Side-chain substitutions in a minibinder against FliJ

The binder in this series covers a helical stretch of the flagellar export protein FliJ from Thiomicrorhabdus. One end of this surface is polar, rich in histidine and glutamine. Further along lie methionine, leucine and aromatic side chains, with glutamates and lysines around the edges.

Target sequence: MSSRIQKIQTLVDLAEIEEGKSAKTFAELQSQYKHHLQQLEMLNAYVNEYAQANVSKGQAVSPIQILSTQAFVSKLQHAIQAESDKTDELLNLTERSREVWMEKRTRLNALKKLLAKLIQDRQARIDKQEQRFLDELSGQSFHKNSEENNGF

Starting design, a minibinder of 71 residues: MTEEDKKLVAKLEKLLEKLKDPQYENEATATEILMERIKNAPPDSPHAKRGRKLGKMHLKSVTAHVKRLEQ

All structures and binding outcomes here are computed, not measured.

In the starting model, the binder meets FliJ with its second and third helices. Each variant is made from the baseline, meaning the best design so far, and compared with it. Substitutions are always in the binder, and FliJ residues are marked as the target's.

1. Q: What does H65Y do in helix 3? A: It is predicted to bind better and becomes the baseline. The histidine rests against target H35. Tyrosine keeps that contact, reaches target Q32 and hydrogen bonds to target H36, so the longer side chain may help by covering more of this polar end.

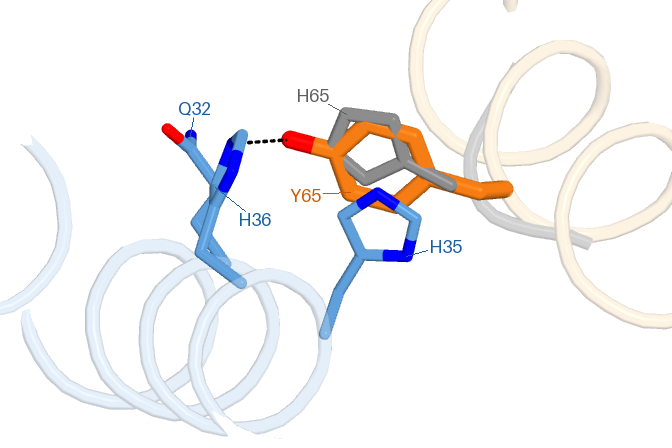
H65Y beside target Q32, H35 and H36, with the old side chain in gray, the new one in orange and the target's residues in blue. Dashes in these pictures mark polar contacts in a single prediction; some don't hold up in repeat predictions, and the text doesn't count them.

2. Q: How do E27R and E36L fare together in helix 2? A: The pair ranks far lower. In the baseline, binder E27 hydrogen bonds to target H35 near the like charge of target E83, while binder E36 touches target F72 and forms a salt bridge with target K75. The model cannot place the variant reliably. Losing either glutamate's interactions could be responsible.

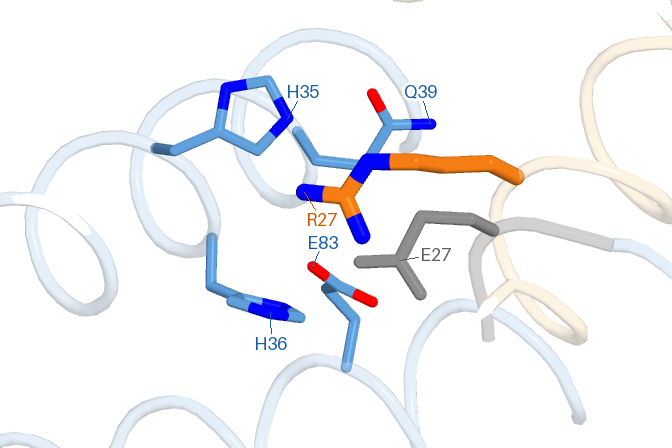
E27R with target H35, H36, Q39 and E83.

3. Q: What about E27D, which shortens the side chain and keeps its charge? A: It comes out ahead in the prediction and is carried forward. Aspartate retains the hydrogen bond to target H35, no longer lies against that residue, and is still near target E83. Elsewhere, binder N26 settles against target A82 and hydrogen bonds to its backbone, and binder H58 bonds to target Q39. The shorter acid may let these other groups seat more closely.

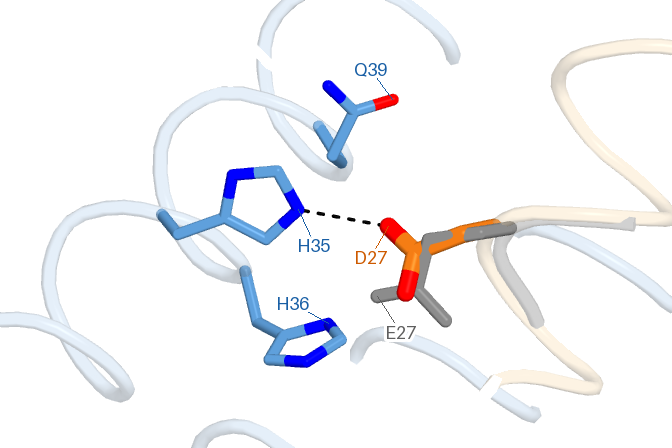
E27D with target H35, H36 and Q39.

4. Q: What happens when Y65L replaces the ring with leucine? A: The variant ranks about the same, and tyrosine stays. Leucine touches target H35 but gives up target Q32 and H36. Meanwhile, binder S61 hydrogen bonds to target H35 and binder R68 forms a salt bridge with target E28. Either these compensate, or the tyrosine's hydrogen bond matters little.

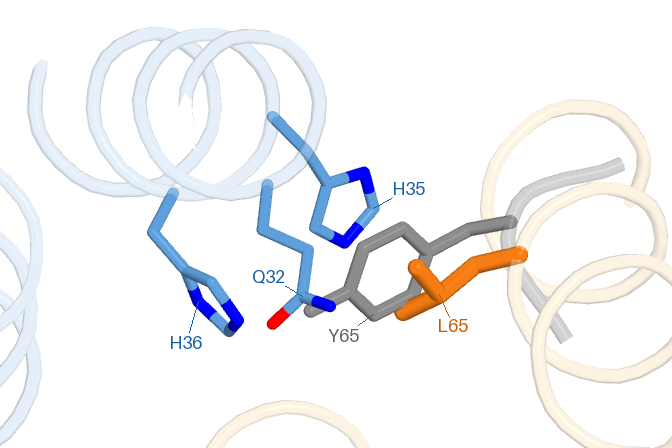
Y65L beside target Q32, H35 and H36.

5. Q: How does N26I affect helix 2? A: It is strongly disfavored by the calculation. Asparagine lies against target A82 and E83 and hydrogen bonds to the backbone of the former. Isoleucine's branched, nonpolar side chain cannot make that bond, which may be why no dependable binding arrangement emerges.

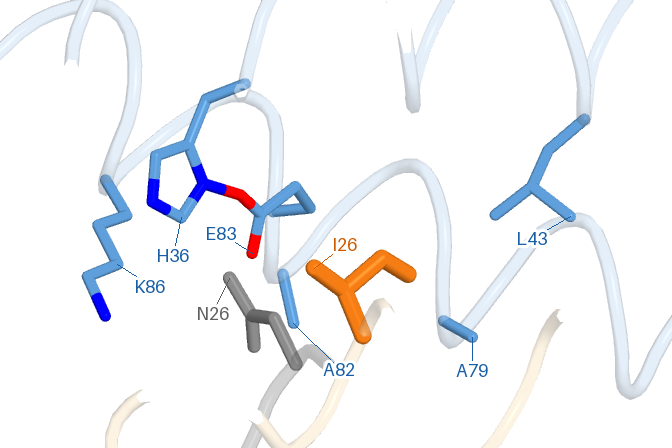
N26I among target A79, A82, E83 and K86.

6. Q: What does the larger side chain of N40Y do? A: The prediction is essentially unchanged, as is the baseline. Neither residue at this helix 2 position holds a steady contact with FliJ. Other contacts shift, with binder R37 gaining target Y50 and binder I33 losing target Y46, among others, to no net effect.

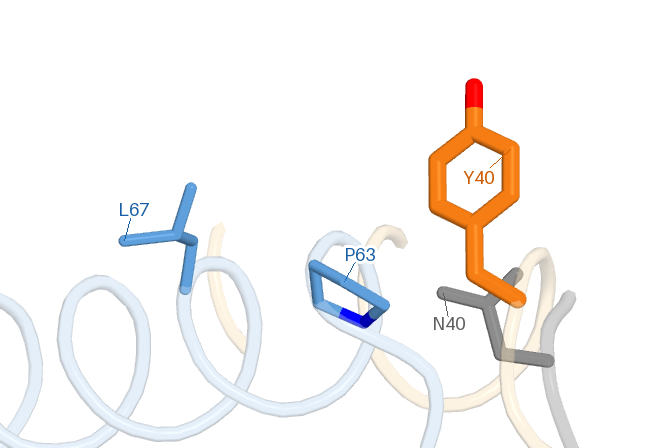
N40Y with target P63 and L67.

7. Q: What follows from combining N26R and Y65T? A: The variant is much less likely to bind, by the model, and has no trustworthy pose. It removes both the asparagine that bonds to the backbone of target A82 and the tyrosine that spans target Q32, H35 and H36. The N26I result makes position 26 the likelier cause, though this pair cannot establish that.

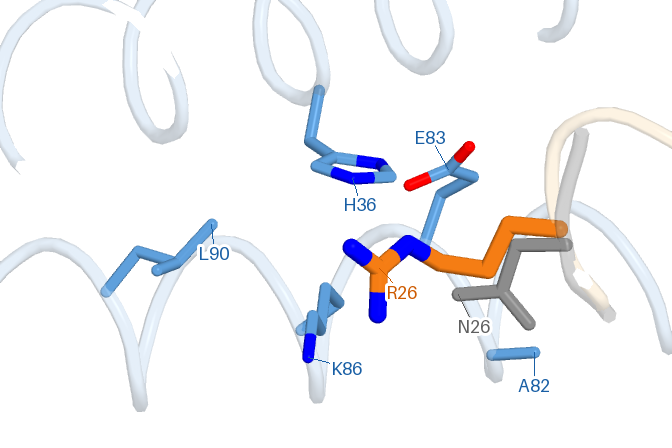
N26R, laid onto the baseline's pose, with target A82, E83 and K86.

8. Q: How does H47F fare in helix 3? A: It ranks level with the baseline and is not kept. Histidine only grazes target E49, whereas phenylalanine lies against target Y46, E49 and Y50. An aromatic ring is a reasonable partner for tyrosines, and the contacts do not explain why it brings no gain.

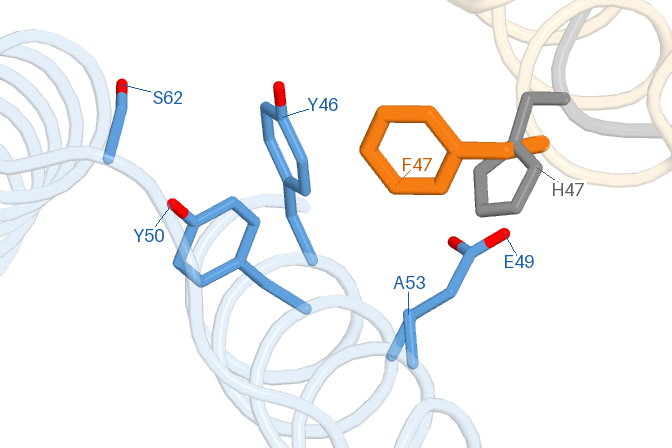
H47F beside target Y46, E49 and Y50.

9. Q: What do D27E and A30I do together in helix 2? A: They come out about even in the prediction, so the baseline stands. Either acid at position 27 hydrogen bonds to target H35. The alanine just brushes target Q39 and M42, while isoleucine presses against target L43 and E83, and the binder shifts on the surface. Since D27E undoes an earlier gain, A30I may be offsetting a loss.

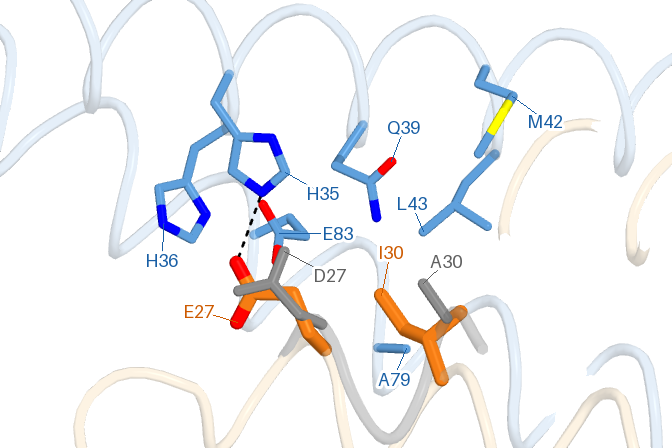
D27E and A30I with target H35, Q39, M42, L43 and E83.

10. Q: What is the effect of R37N, which removes a charge from helix 2? A: Predicted binding is about the same, and arginine stays. It lies along target Y46 and forms a salt bridge with target E49. Asparagine loses the bridge but hydrogen bonds to target Y46 and touches target F72. With a few contacts also changing elsewhere, this looks like an even trade.

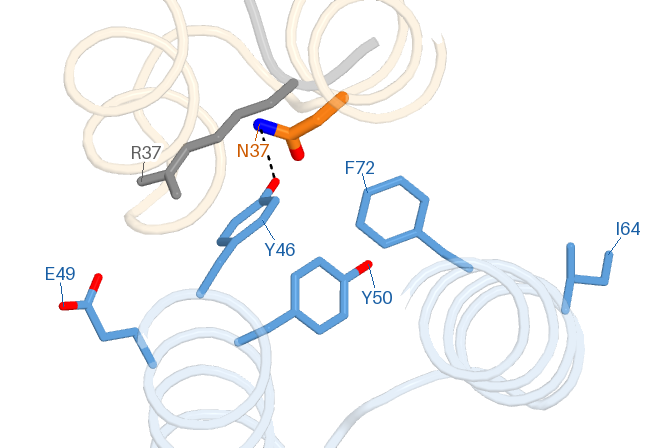
R37N with target Y46, E49, Y50 and F72.

11. Q: And R37M at the same position? A: The calculation has no clear preference, and the baseline is unchanged. Methionine keeps the contact with target Y46 and adds nothing in place of the salt bridge. That suggests the bridge contributes little, as is common for charge pairs exposed to water.

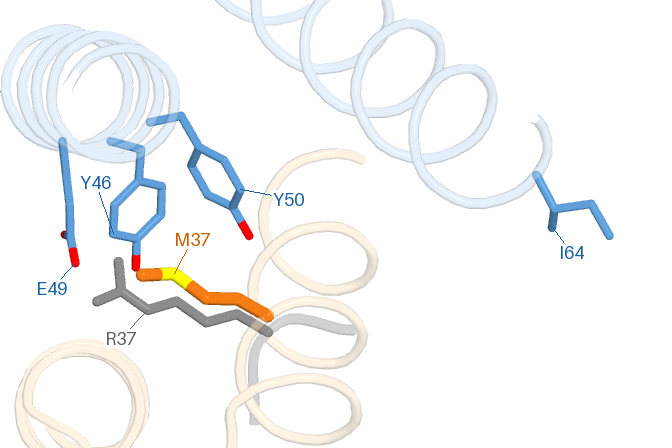
R37M beside target Y46, E49 and Y50.

12. Q: How does I33M in helix 2 combine with A41E in the following loop? A: The variant falls far behind in the prediction, with no reliable placement on FliJ. Binder I33 nestles among target Y46, F72, K75 and L76, while binder A41 has no lasting target contact. Flexible methionine may fill that largely hydrophobic site less well than branched isoleucine, but the new charge in the loop could also be at fault.

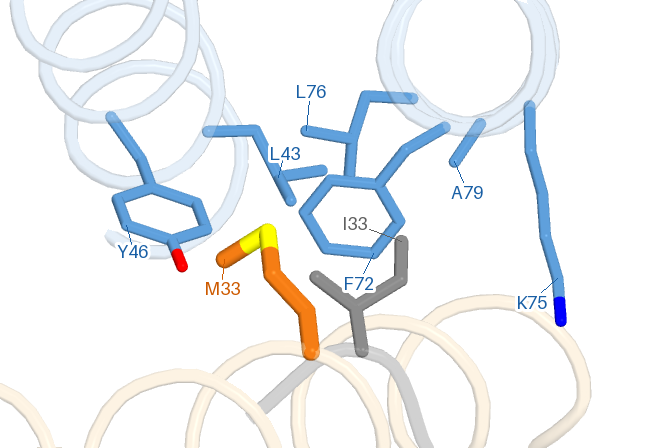
I33M among target Y46, F72, K75 and L76.

13. Q: What does L34Y do in helix 2? A: It ranks about the same and is set aside. Leucine touches target M42, whereas tyrosine meets target Y46, and binder M57 takes over the contact with target M42. Binder I33 loses target Y46, and binder R37 trades its salt bridge for target Y50 and F72. The packing seems to be redistributed without improving.

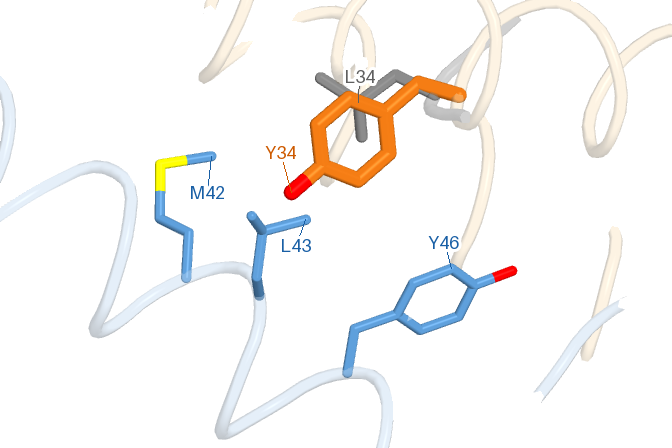
L34Y with target M42, L43 and Y46.

14. Q: What happens when E36W exchanges an acid for a large ring? A: The variant is about as likely to bind, by the model, and glutamate stays. Tryptophan keeps target F72 and reaches target L67, but gives up the salt bridge with target K75. Binder T29 also meets target A79. The added nonpolar contact may balance the lost charge pair.

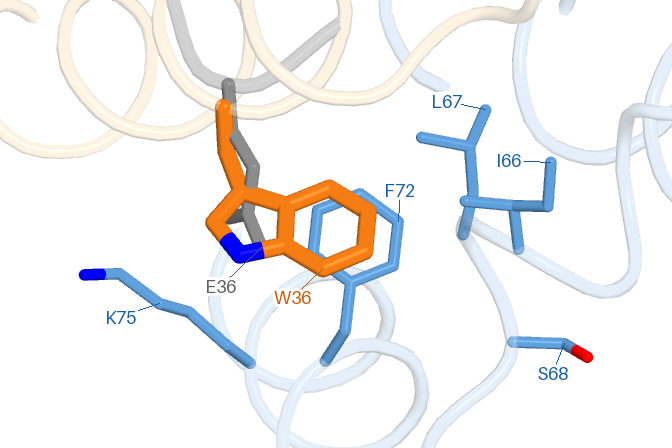
E36W beside target L67, F72 and K75.

15. Q: How does A30I fare alongside M57Q in helix 3? A: The pair is favored by the calculation, and both substitutions enter the baseline. Isoleucine again reaches target L43 and E83, where alanine only skims target Q39 and M42. Neither residue at position 57 holds a steady target contact. Binder R37 gains target Y50 and F72 and binder L54 gains target M42, while binder I33, L34 and E36 lose some packing. Better filling at position 30 is a plausible explanation, but neither substitution is tested alone.

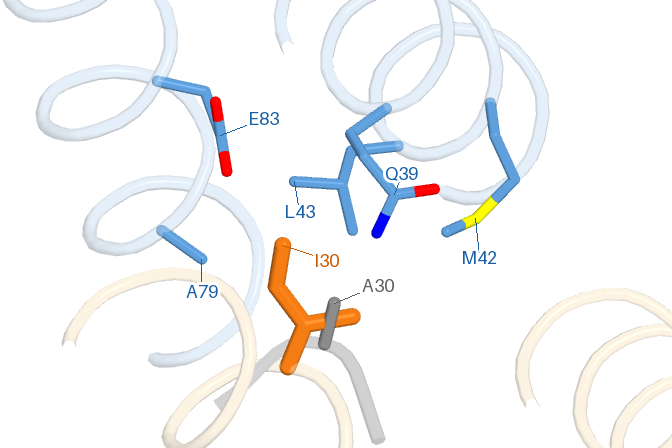
A30I with target Q39, M42, L43 and E83.

16. Q: What does R37P do to the new baseline? A: Its rank hardly moves, and it is not adopted. Proline keeps the arginine's contact with target F72 but loses the hydrogen bond and packing with target Y50, which binder R50 now touches. Proline often disrupts helices, so its place late in helix 2 may be why the model tolerates it.

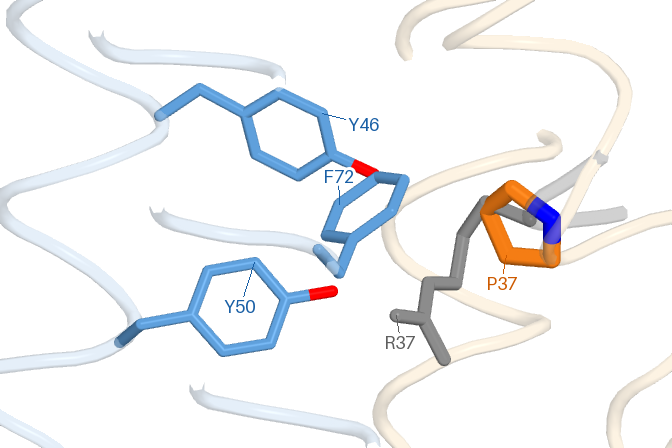
R37P with target Y46, Y50 and F72.

17. Q: What about R68G, near the end of helix 3? A: It is predicted to bind about as well, and the baseline holds. Arginine makes only glancing contact with target S31, and glycine has no steady partner. There appears to be little to lose at this edge of the interface.

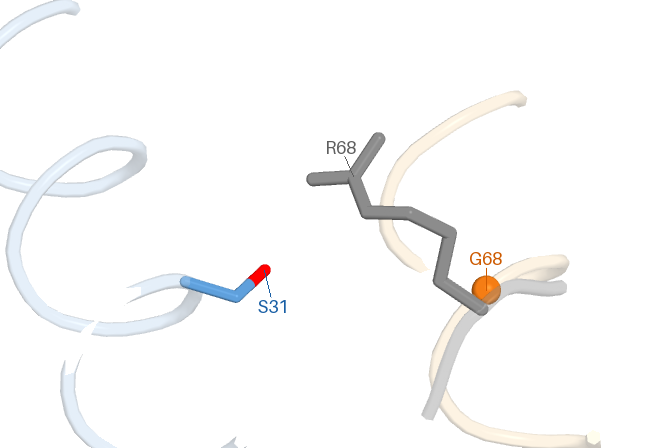
R68G near target S31.

18. Q: How does R68L compare? A: It also comes out level in the prediction and is not kept. Leucine, like arginine, only brushes target S31. A small polar residue probably offers little surface for a hydrophobic side chain to bury.

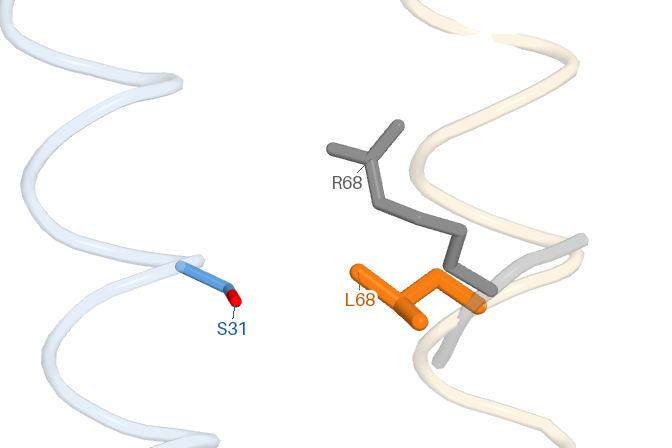
R68L near target S31.

19. Q: What does R50I do in helix 3? A: The variant ranks alongside the baseline, which stays in place. Here the arginine rests against target E49 without a salt bridge. Isoleucine keeps that contact and adds target Y46. Binder N26 gains a hydrogen bond to target E83 as binder R37 loses its bond to target Y50. A positive charge seems unnecessary at binder position 50.

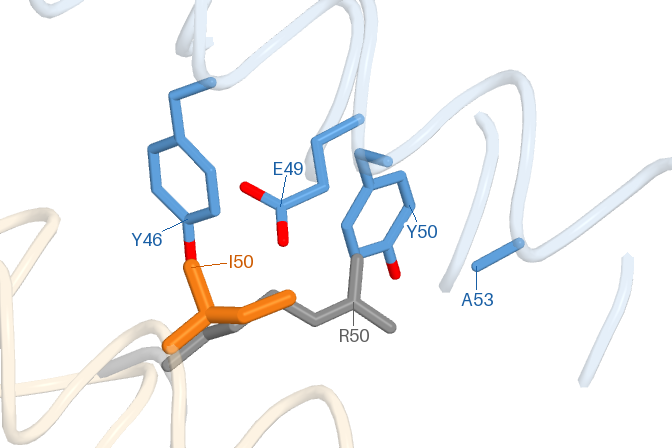
R50I beside target Y46, E49, Y50 and A53.

The best design overall is variant 15, which carries E27D, A30I, M57Q and H65Y. It ranks far higher than the starting design, and its interface is predicted with confidence.

Final sequence: MTEEDKKLVAKLEKLLEKLKDPQYENDATITEILMERIKNAPPDSPHAKRGRKLGKQHLKSVTAYVKRLEQ

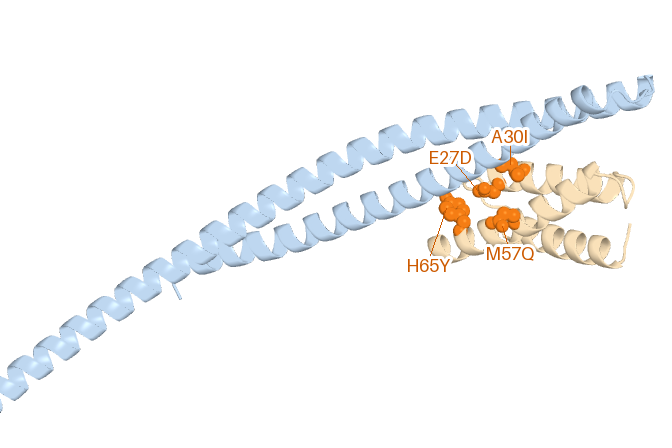
The whole final complex, with the target in pale blue, the binder in pale orange and the side chains that differ from the start as orange spheres.

What does this FliJ surface want from a binder? The predictions favor a helix 2 that combines short polar side chains with branched hydrophobic ones. Asparagine at binder position 26 hydrogen bonds to the backbone of target A82, and at position 27 aspartate is preferred to glutamate beside target H35. Isoleucine at position 33 sits against target F72 and K75. Isoleucine at position 30 reaches target L43 and E83, and is favored in combination with M57Q. On helix 3, tyrosine at position 65 ranks above histidine against target Q32 and H35, though leucine does about as well. Binder L54 and H58 also contact the target in the model, but are untested.

The predictions are largely indifferent to the single substitutions tried at binder positions 34, 36, 37, 40, 47, 50 and 68, even when these add aromatic contacts or remove a salt bridge. They argue most directly against replacing binder N26 with isoleucine. They also strongly disfavor the pairs N26R with Y65T, E27R with E36L, and I33M with A41E. Those pairs leave the individual causes open, so the cautious reading of the predictions is to keep asparagine at binder position 26, a short acid at 27 and isoleucine at 33.